# Mutating an antibody interface against a YmaF family protein

The target is a YmaF family protein from Eubacteriales, possibly a single domain of it. The site is a patch of strands and adjoining loops, where tyrosines and aliphatic side chains lie beside accessible backbone.

Target sequence: MPKHSHSYSGATTYNQGHIHHYGGITSKAQSGVPHNHGMRGITTFNDGHEHNYVTETSPAIDLPDGRHYHSFRTRVEFEDGHIHYMSGYTSAD

Starting antibody Fv: VH: QVKLVESGGGVVQPGRSLRLSCEASGFTLSQYNMHWVRQAPGKGLEWVAVILANLDADYYADSVKGRFTISRDNSKNTVFMQMDSLRAEDTAVYYCHRPPYFVNTAADYWGQGTLVTVSS VL: DIQMTQSPSTLSASVGDRVTITCRASQFIGSELAWYQQKPGKAPKLLIYKASTLESGVPSRFSGSGSETHFTLTISSLQPDDVATYYCQEEKRITQTFGQGTKVEIK

Predicted starting complex, target first:
């Protein structure tokens, strides 16, 4: 079974007068079996800083057409005296 | 505080149409998958439709596919369900539902329901 | 599609009794199962998700167990406030297949 990944993007929660944007491609995982994906990256630069994040998605959520997607929610790493949250869904594969 | 309020139910004849609304407050509706679930009088719960937050997709139960259309208007923080070609078996209370997510501990939210009665 | 079958359809018991409701899925769903309580005239209320995790604010007399295709909701000591209909619902697919329901009554 080939491995696969998903794309994701979004905006963090508002904190300290601003937001950041994020986006990327998840780590690869084995197709056709129960799985999660790794997500890591750096938000966009805003208000003079950026935040790192590293997290894991939910298990696969199945769609009627045979594709699946994942949800995620995490706190970005503390930077510049604060944090933000990011949450959402990946693309379907 | 999260709140869902349905409206648009009523009594109609078979073959006619109705449009249901579900207005959300306390959260940004477009960030969540939103569902309609119905319950015929004296019967169990039946899933009807979902509109996905990030995937530009919607899905329907076979019993309503081709007749019902779920949509949303982000400026009004509202989900709609257009119900065309209504049948007697569509008679039910219709609930708007935001289920919990596995990695989010967000609570489960339902509206109060809106009654649709299809009879001649 | 996944079919969810509950048993029994109705259950009558005395206050203080231990009651058990079962739910079977037509195919593997892992632990992706929720239990709902619904009282007459009210929207359903989530009790348990991921088969065994108790939702916030739900009394500890409720518990869930099981995995794969066989699941159980247990009320350790039935109270008058527990008179309701209970539904299982699979969480494996975006479509929300519900069981047919189990009506719980007090003798």
């Amino acid at each position: 079974m080939p491995k696969h990944s998903h794309s994701y993007s979004g905006a963090t929660t508002y904190n300290q007068g601003h937001i950041h944007h994020y986006g990327g491609i998840t780590s690869k995982a084995q197709s056709g079996v129960p799985h999660n994906h790794g997500m890591r990256g750096i938000t966009t630069f805003n208000d003079g800083h950026e935040h790192n994040y590293v997290t894991e998605t939910s298990p696969a959520i199945d769609l009627p057409d045979g594709r699946h997607y994942h949800s995620f929610r995490t706190r970005v790493e503390f930077e510049d005296g604060h944090i933000h949250y990011m949450s959402g869904y990946t693309s379907a594969d | 505080q999260v709140k869902l309020v349905e409206s648009g139910g009523g009594v109609v004849q078979p073959g006619r149409s109705l449009r249901l609304s579900c207005e959300a407050s306390g959260f940004t509706l477009s960030q969540y998958n939103m569902h309609w679930v119905r319950q015929a009088p004296g019967k169990g719960l039946e899933w009807v439709a979902v509109i996905l937050a990030n995937l530009d997709a919607d899905y329907y139960a076979d019993s309503v596919k081709g007749r019902f259309t779920i949509s949303r208007d982000n400026s009004k923080n509202t989900v709609f369900m257009q119900m065309d070609s209504l049948r007697a078996e569509d008679t039910a209370v219709y609930y708007c539902h935001r289920p919990p997510y596995f990695v989010n501990t967000a609570a489960d939210y339902w509206g109060q329901g809106t009654l649709v009665t299809v009879s001649s | 599609d996944i079919q969810m079958t509950q048993s029994p359809s109705t259950l009558s018991a005395s206050v203080g009794d231990r009651v058990t409701i079962t739910c079977r899925a037509s195919q593997f769903i892992g632990s992706e199962l929720a239990w709902y309580q619904q009282k007459p005239g009210k929207a359903p209320k989530l009790l348990i998700y991921k088969a065994s995790t108790l939702e916030s604010g739900v009394p500890s007399r409720f518990s869930g167990s099981g995995s794969e295709t066989h699941f159980t909701l247990t009320i350790s000591s039935l109270q008058p406030d527990d008179v309701a209909t209970y539904y299982c619902q699979e969480e494996k697919r975006i479509t929300q297949t519900f069981g047919q329901g189990t009506k719980v009554e007090i003798k």

None of these binders has been made or tested, so every structure and outcome is a prediction. Numbering is sequential along each chain, without an antibody scheme. Binder residues are marked VH or VL, and the rest belong to the target.

In the starting model, VH Asn33, VH Ala53, VH Asn54 and VH Tyr101 gather around target Tyr89. CDR-L3 pairs backbone to backbone with Asp62, which also forms a salt bridge with VL Lys92. Each variant is built on and compared with the template, the best design so far.

## Variant 1

Mutating VH valine 103 to isoleucine, VH asparagine 104 to aspartate and VL isoleucine 94 to valine has a roughly neutral influence on predicted binding. VH residue 103 still rests on Ser58, and VH residue 104 still only grazes Arg73. The shorter VL Val94 gives up Ile61 and Tyr69 but keeps Leu63 and the backbone bond with Asp62, which may be what matters there. The template is unchanged.

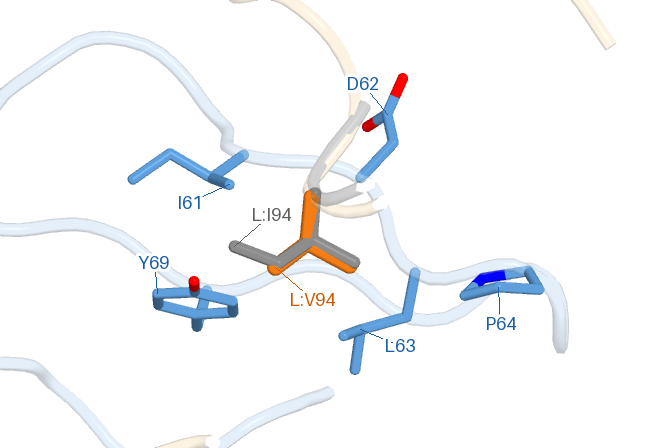
VL isoleucine 94 to valine, with the old side chain gray, the new one orange and target residues, including Asp62, Leu63 and Tyr69, blue. In every panel, a dashed line is a polar contact in that particular model; the discussion ignores those that don't recur across predictions.

## Variant 2

For binding to the target, VH asparagine 54 to phenylalanine with VH valine 103 to proline is predicted to be beneficial. In CDR-H2, VH Phe54 forfeits a hydrogen bond to the Tyr89 backbone but lies against both Tyr69 and Tyr89. VH Pro103 keeps the Ser58 contact. Aromatic packing or a stiffer CDR-H3 could explain the gain, which comes despite VH Leu55 leaving Ser91 and Ala92. Both mutations enter the template.

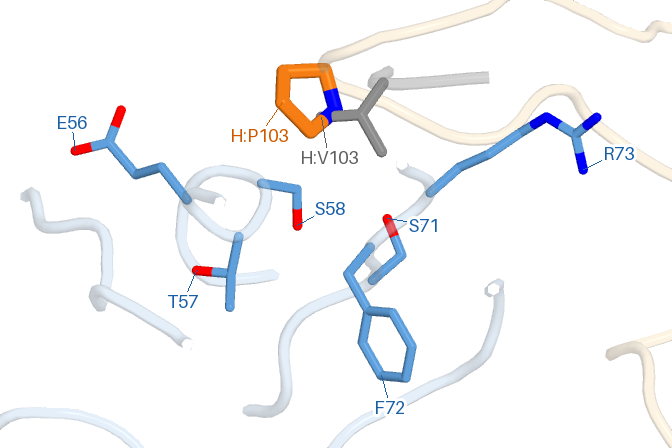
VH valine 103 to proline, with target Ser58, Ser71 and Phe72.

## Variant 3

For this binder, VH leucine 55 to glycine with VH tyrosine 101 to leucine is expected to hinder binding. VH Leu101 still meets Tyr89, and VH residue 55 loses only glancing contacts with Leu63 and Arg67. Next door, however, VH Phe54 slips off both target tyrosines onto Ser91, perhaps because glycine loosens the loop. Neither mutation is kept.

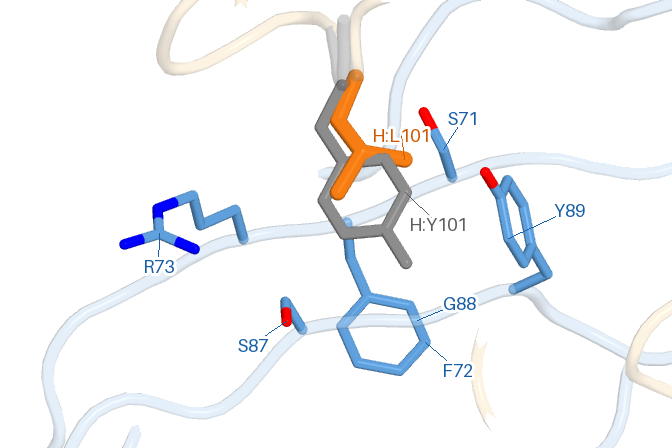
VH tyrosine 101 to leucine, with target Ser87, Gly88 and Tyr89.

## Variant 4

When VH phenylalanine 54 to asparagine, VH proline 103 to valine and VL isoleucine 94 to valine are introduced into the template, modelled binding declines. VH Asn54 still touches both tyrosines and bonds to the Thr90 backbone, VH Val103 adds Arg73, and VL Val94 loses Tyr69. These contacts do not readily explain the decline, though it fits with undoing variant 2. The template stands.

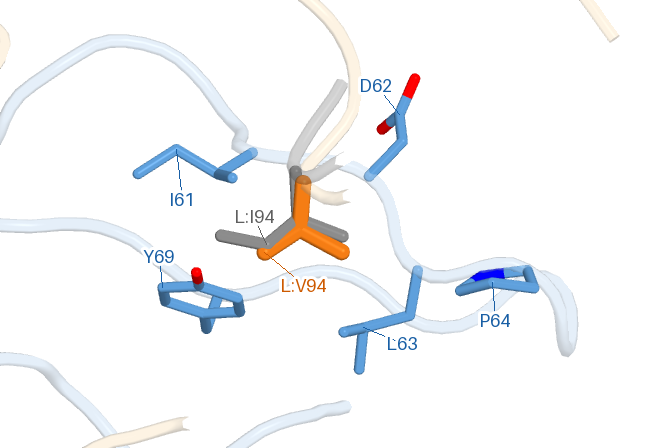
VL isoleucine 94 to valine, with target Asp62, Leu63 and Tyr69.

## Variant 5

Given VH phenylalanine 54 to histidine and VH tyrosine 59 to glutamine, the model expects greatly diminished binding. In the template, VH Phe54 covers Tyr69 and Tyr89, and VH Tyr59 sits on Pro64. More polar replacements may suit these surfaces poorly, but the variant cannot be placed reliably, so its contacts are unknown. It is set aside.

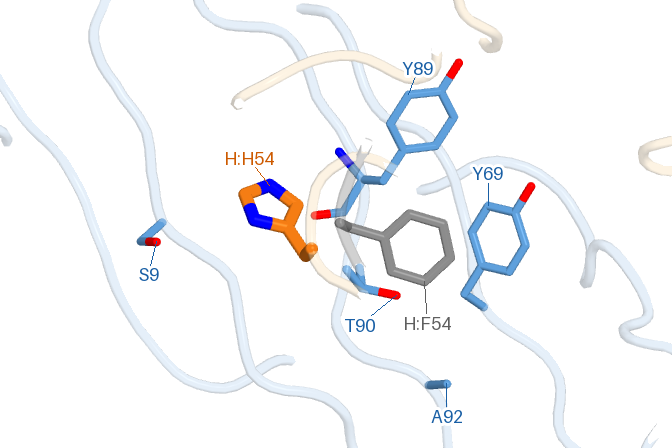
VH phenylalanine 54 to histidine, with target Tyr69 and Tyr89.

## Variant 6

With VH phenylalanine 54 to tryptophan and VL glutamate 32 to phenylalanine, interaction with the target is predicted to be strongly disfavoured. No dependable complex emerges. The indole may be too bulky beside Tyr69 and Tyr89, or a ring may not fit where VL Glu32 meets Pro59. Neither mutation carries forward.

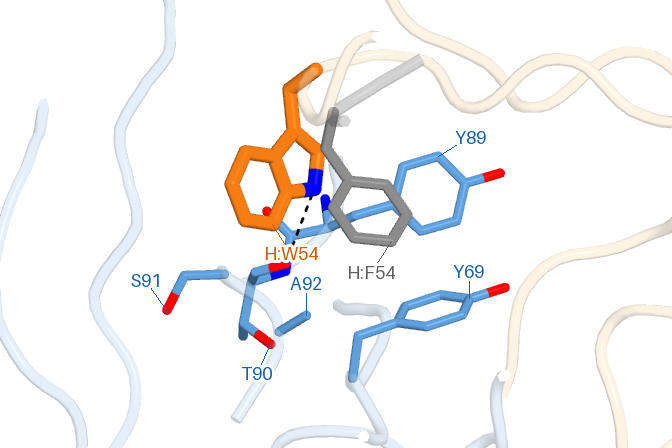
VH phenylalanine 54 to tryptophan, with target Tyr69, Tyr89 and Thr90.

## Variant 7

Mutating VH phenylalanine 54 to tyrosine, VH phenylalanine 102 to valine and VH asparagine 104 to leucine strongly disfavours predicted binding. In the template, VH Phe102 only brushes Ser71 and Phe72, and VH Asn104 has no stable partner. It is tempting to blame the added hydroxyl, but the variant's placement is uncertain and a reshaped CDR-H3 is also plausible. The template is retained.

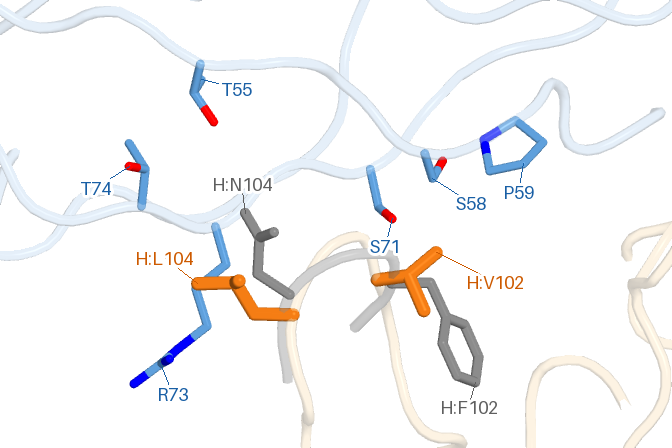
VH phenylalanine 102 to valine and VH asparagine 104 to leucine, with target Ser58, Ser71 and Arg73.

## Variant 8

For binding to the target, VH tyrosine 59 to tryptophan with VL arginine 93 to tryptophan is computed to be beneficial. Where VH Tyr59 reaches only Pro64, VH Trp59 spreads across Leu63, Pro64 and Asp65. VL Trp93 settles against Asp62 and Leu63, replacing an arginine that merely skims Ile61 and Asp62. The broad rings probably cover this strand and loop more fully, although their contributions cannot be separated. Both join the template.

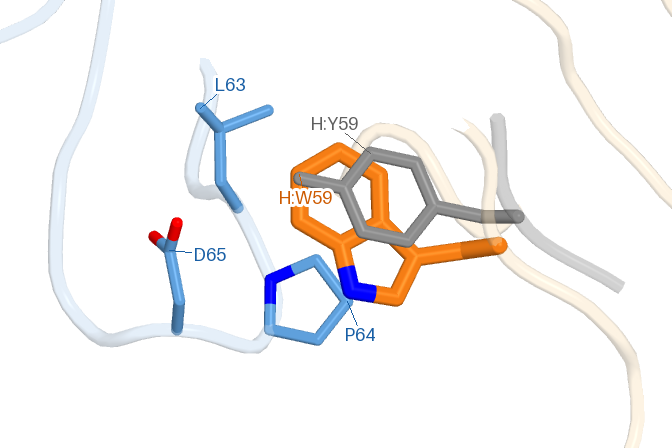
VH tyrosine 59 to tryptophan, with target Leu63, Pro64 and Asp65.

## Variant 9

For this binder, VH tryptophan 59 to glycine with VL tryptophan 93 to tyrosine severely hinders predicted binding. Glycine removes the side chain lying over Leu63 to Asp65, and tyrosine offers Asp62 and Leu63 a smaller ring. Lost packing is a likely cause, though there is no trustworthy structure to check. The template keeps its tryptophans.

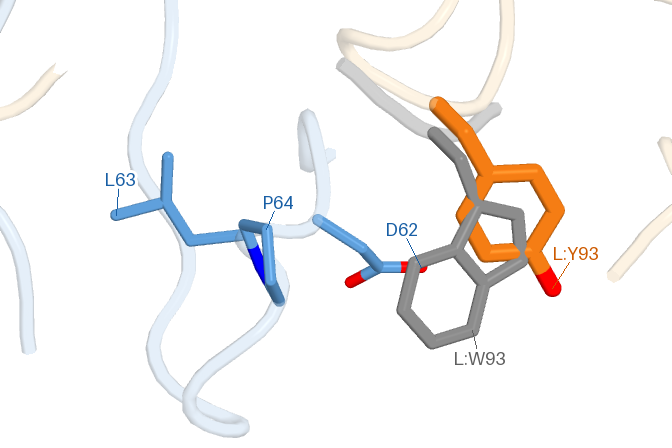
VL tryptophan 93 to tyrosine, with target Asp62, Leu63 and Pro64.

## Variant 10

When VH glutamine 31 to arginine and VL isoleucine 94 to valine are introduced, predicted binding holds about steady. VH Arg31 trades a faint touch on Tyr89 for a hydrogen bond to the Ser87 backbone. VL Val94 loses Ile61 while holding Asp62, Leu63 and Tyr69. The effects may be small or may cancel, and the template stays as it is.

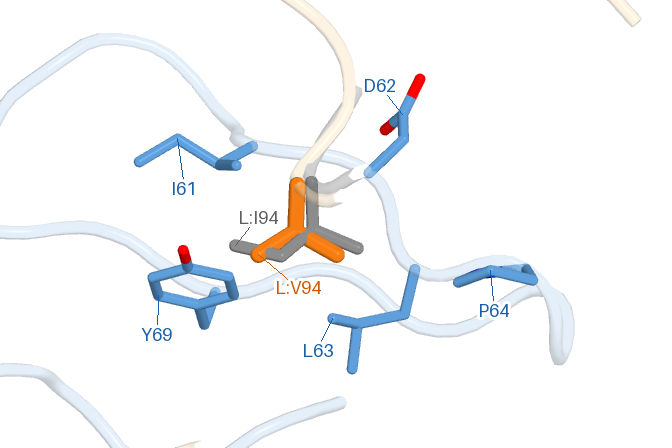
VL isoleucine 94 to valine, with target Ile61, Leu63 and Tyr69.

## Variant 11

Given VH asparagine 33 to leucine and VL lysine 92 to tyrosine, the model expects diminished binding. In the template, VH Asn33 hydrogen-bonds to Tyr69 and Tyr89, while VL Lys92 bonds to the backbone of Ala60 and Asp62 and supplies the salt bridge. The variant sits differently, with VH Leu33 just reaching Glu56 and VL Tyr92 against Arg75. This suggests that the polar contacts help set the orientation. The mutations are dropped.

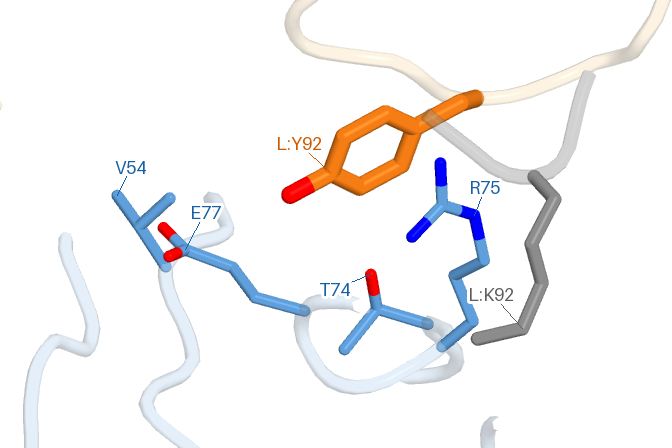
VL lysine 92 to tyrosine, with the old binder laid onto the new pose near target Thr74, Arg75 and Glu77.

## Variant 12

With VH tryptophan 59 to valine and VL threonine 95 to leucine, the modelled interaction is strongly disfavoured. Both original residues lean on Pro64. Valine probably cannot span that loop as the indole does, and leucine may crowd it, but the model finds no convincing arrangement. The template is unchanged.

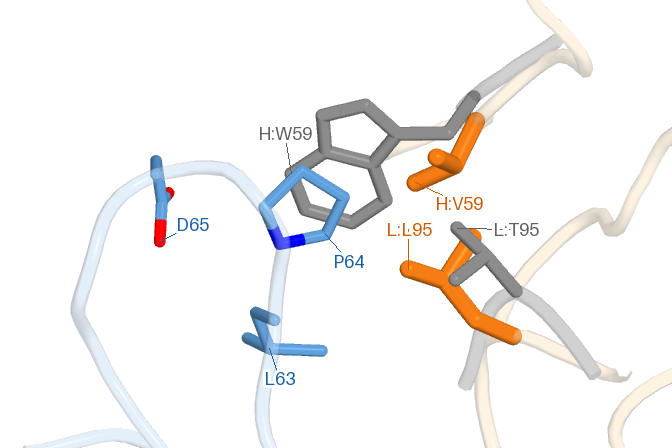
VH tryptophan 59 to valine and VL threonine 95 to leucine, laid onto the template's pose beside target Leu63, Pro64 and Asp65.

## Variant 13

Mutating VH tyrosine 101 to asparagine, VH phenylalanine 102 to histidine and VL threonine 95 to valine is predicted to disfavour binding heavily. In the template, VH Tyr101 lies along Ser87 to Tyr89, and VH Phe102 touches Ser58 while its backbone bonds to Ser71 and Phe72. Their replacements make only marginal contact, as does VL Val95 at Pro64. The interface seems to loosen under both chains, and nothing is kept.

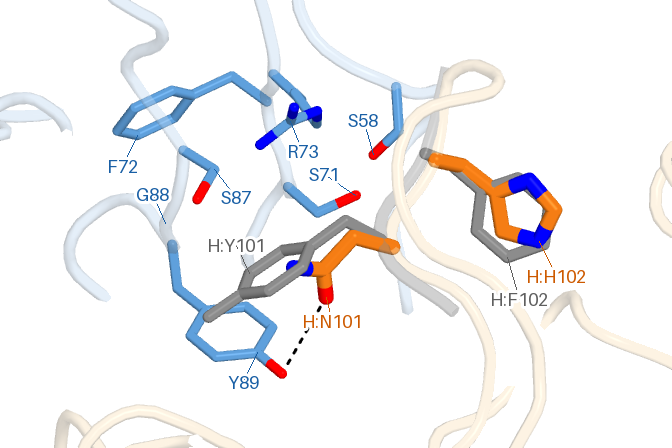
VH tyrosine 101 to asparagine and VH phenylalanine 102 to histidine, with target Ser71, Phe72 and Tyr89.

## Variant 14

For binding to the target, combining VH asparagine 33 to phenylalanine, VH phenylalanine 54 to glycine and VH asparagine 104 to phenylalanine is predicted to be highly detrimental. The mutations remove the amide and the ring that engage Tyr69 and Tyr89, along with the VH Asn104 side chain that now bonds to the Arg73 backbone. Any of these losses could matter, and the complex is too uncertain to tell. The template stands.

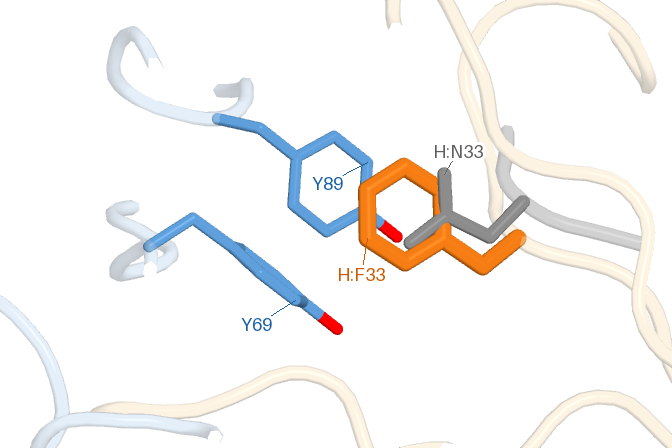
VH asparagine 33 to phenylalanine, with target Tyr69 and Tyr89.

## Variant 15

For this binder, VH tyrosine 101 to aspartate, VH threonine 105 to valine and VL isoleucine 94 to valine together help predicted binding. VH Asp101 stays against Tyr89 and hydrogen-bonds to it, while its backbone bonds to Ser71. VH Phe102 leaves Ser58 to lie on Ser71, Ser87 and Gly88, apparently using room the tyrosine vacates.

VH Val105 rests on Arg73, where threonine has no lasting contact, although VH Asn104 loses its bond there. VL Val94 again gives up Ile61. Since it accompanies no earlier gain, the CDR-H3 mutations are the likelier cause, but none is isolated. All three are carried forward.

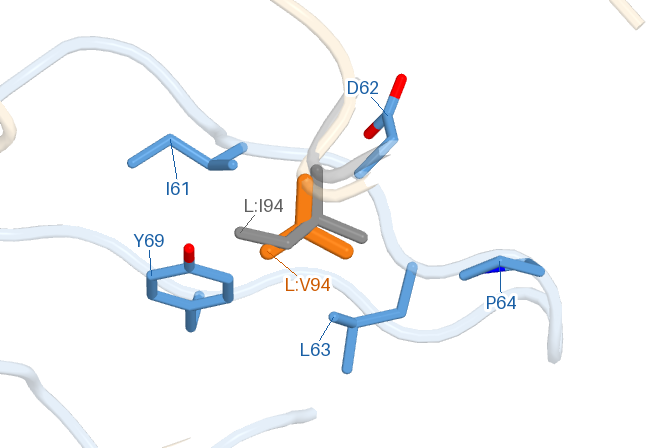
VL isoleucine 94 to valine, with target Ile61, Asp62, Leu63 and Tyr69.

## The resulting design

Variant 15 is the best overall, with a confidently modelled interface and predicted binding far better than the starting design's. It differs from the start by VH Phe54, VH Trp59, VH Asp101, VH Pro103, VH Val105, VL Trp93 and VL Val94.

Final sequence: VH: QVKLVESGGGVVQPGRSLRLSCEASGFTLSQYNMHWVRQAPGKGLEWVAVILAFLDADWYADSVKGRFTISRDNSKNTVFMQMDSLRAEDTAVYYCHRPPDFPNVAADYWGQGTLVTVSS VL: DIQMTQSPSTLSASVGDRVTITCRASQFIGSELAWYQQKPGKAPKLLIYKASTLESGVPSRFSGSGSETHFTLTISSLQPDDVATYYCQEEKWVTQTFGQGTKVEIK

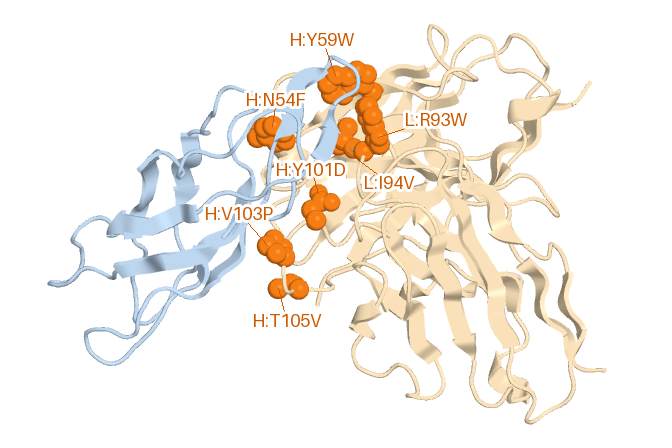
The final complex, with the target pale blue, the binder pale orange and side chains that differ from the start as orange spheres.

## What the target wants

Along target Ala60 to Asp65, the predictions favour backbone pairing flanked by broad rings. VL Lys92 and VL residue 94 hydrogen-bond to the Asp62 main chain, and the lysine complements its charge. VH Trp59 and VL Trp93 cover this stretch, the small VL Thr95 meets Pro64, and either isoleucine or valine serves at VL position 94.

At target Tyr69 and Tyr89, they favour the amide of VH Asn33 beside the plain ring of VH Phe54. Across the Ser71 and Ser87 strands, the preferred combination is a short hydrogen-bonding VH Asp101, an aromatic VH Phe102 and the compact, nonpolar VH Pro103 and VH Val105.

The predictions argue against replacing VH Phe54, even with another aromatic, shrinking VH residues 59 or 102, or removing the polar side chains of VH Asn33 and VL Lys92. Because every variant carries several mutations, these preferences are firmer for the combinations than for any single residue.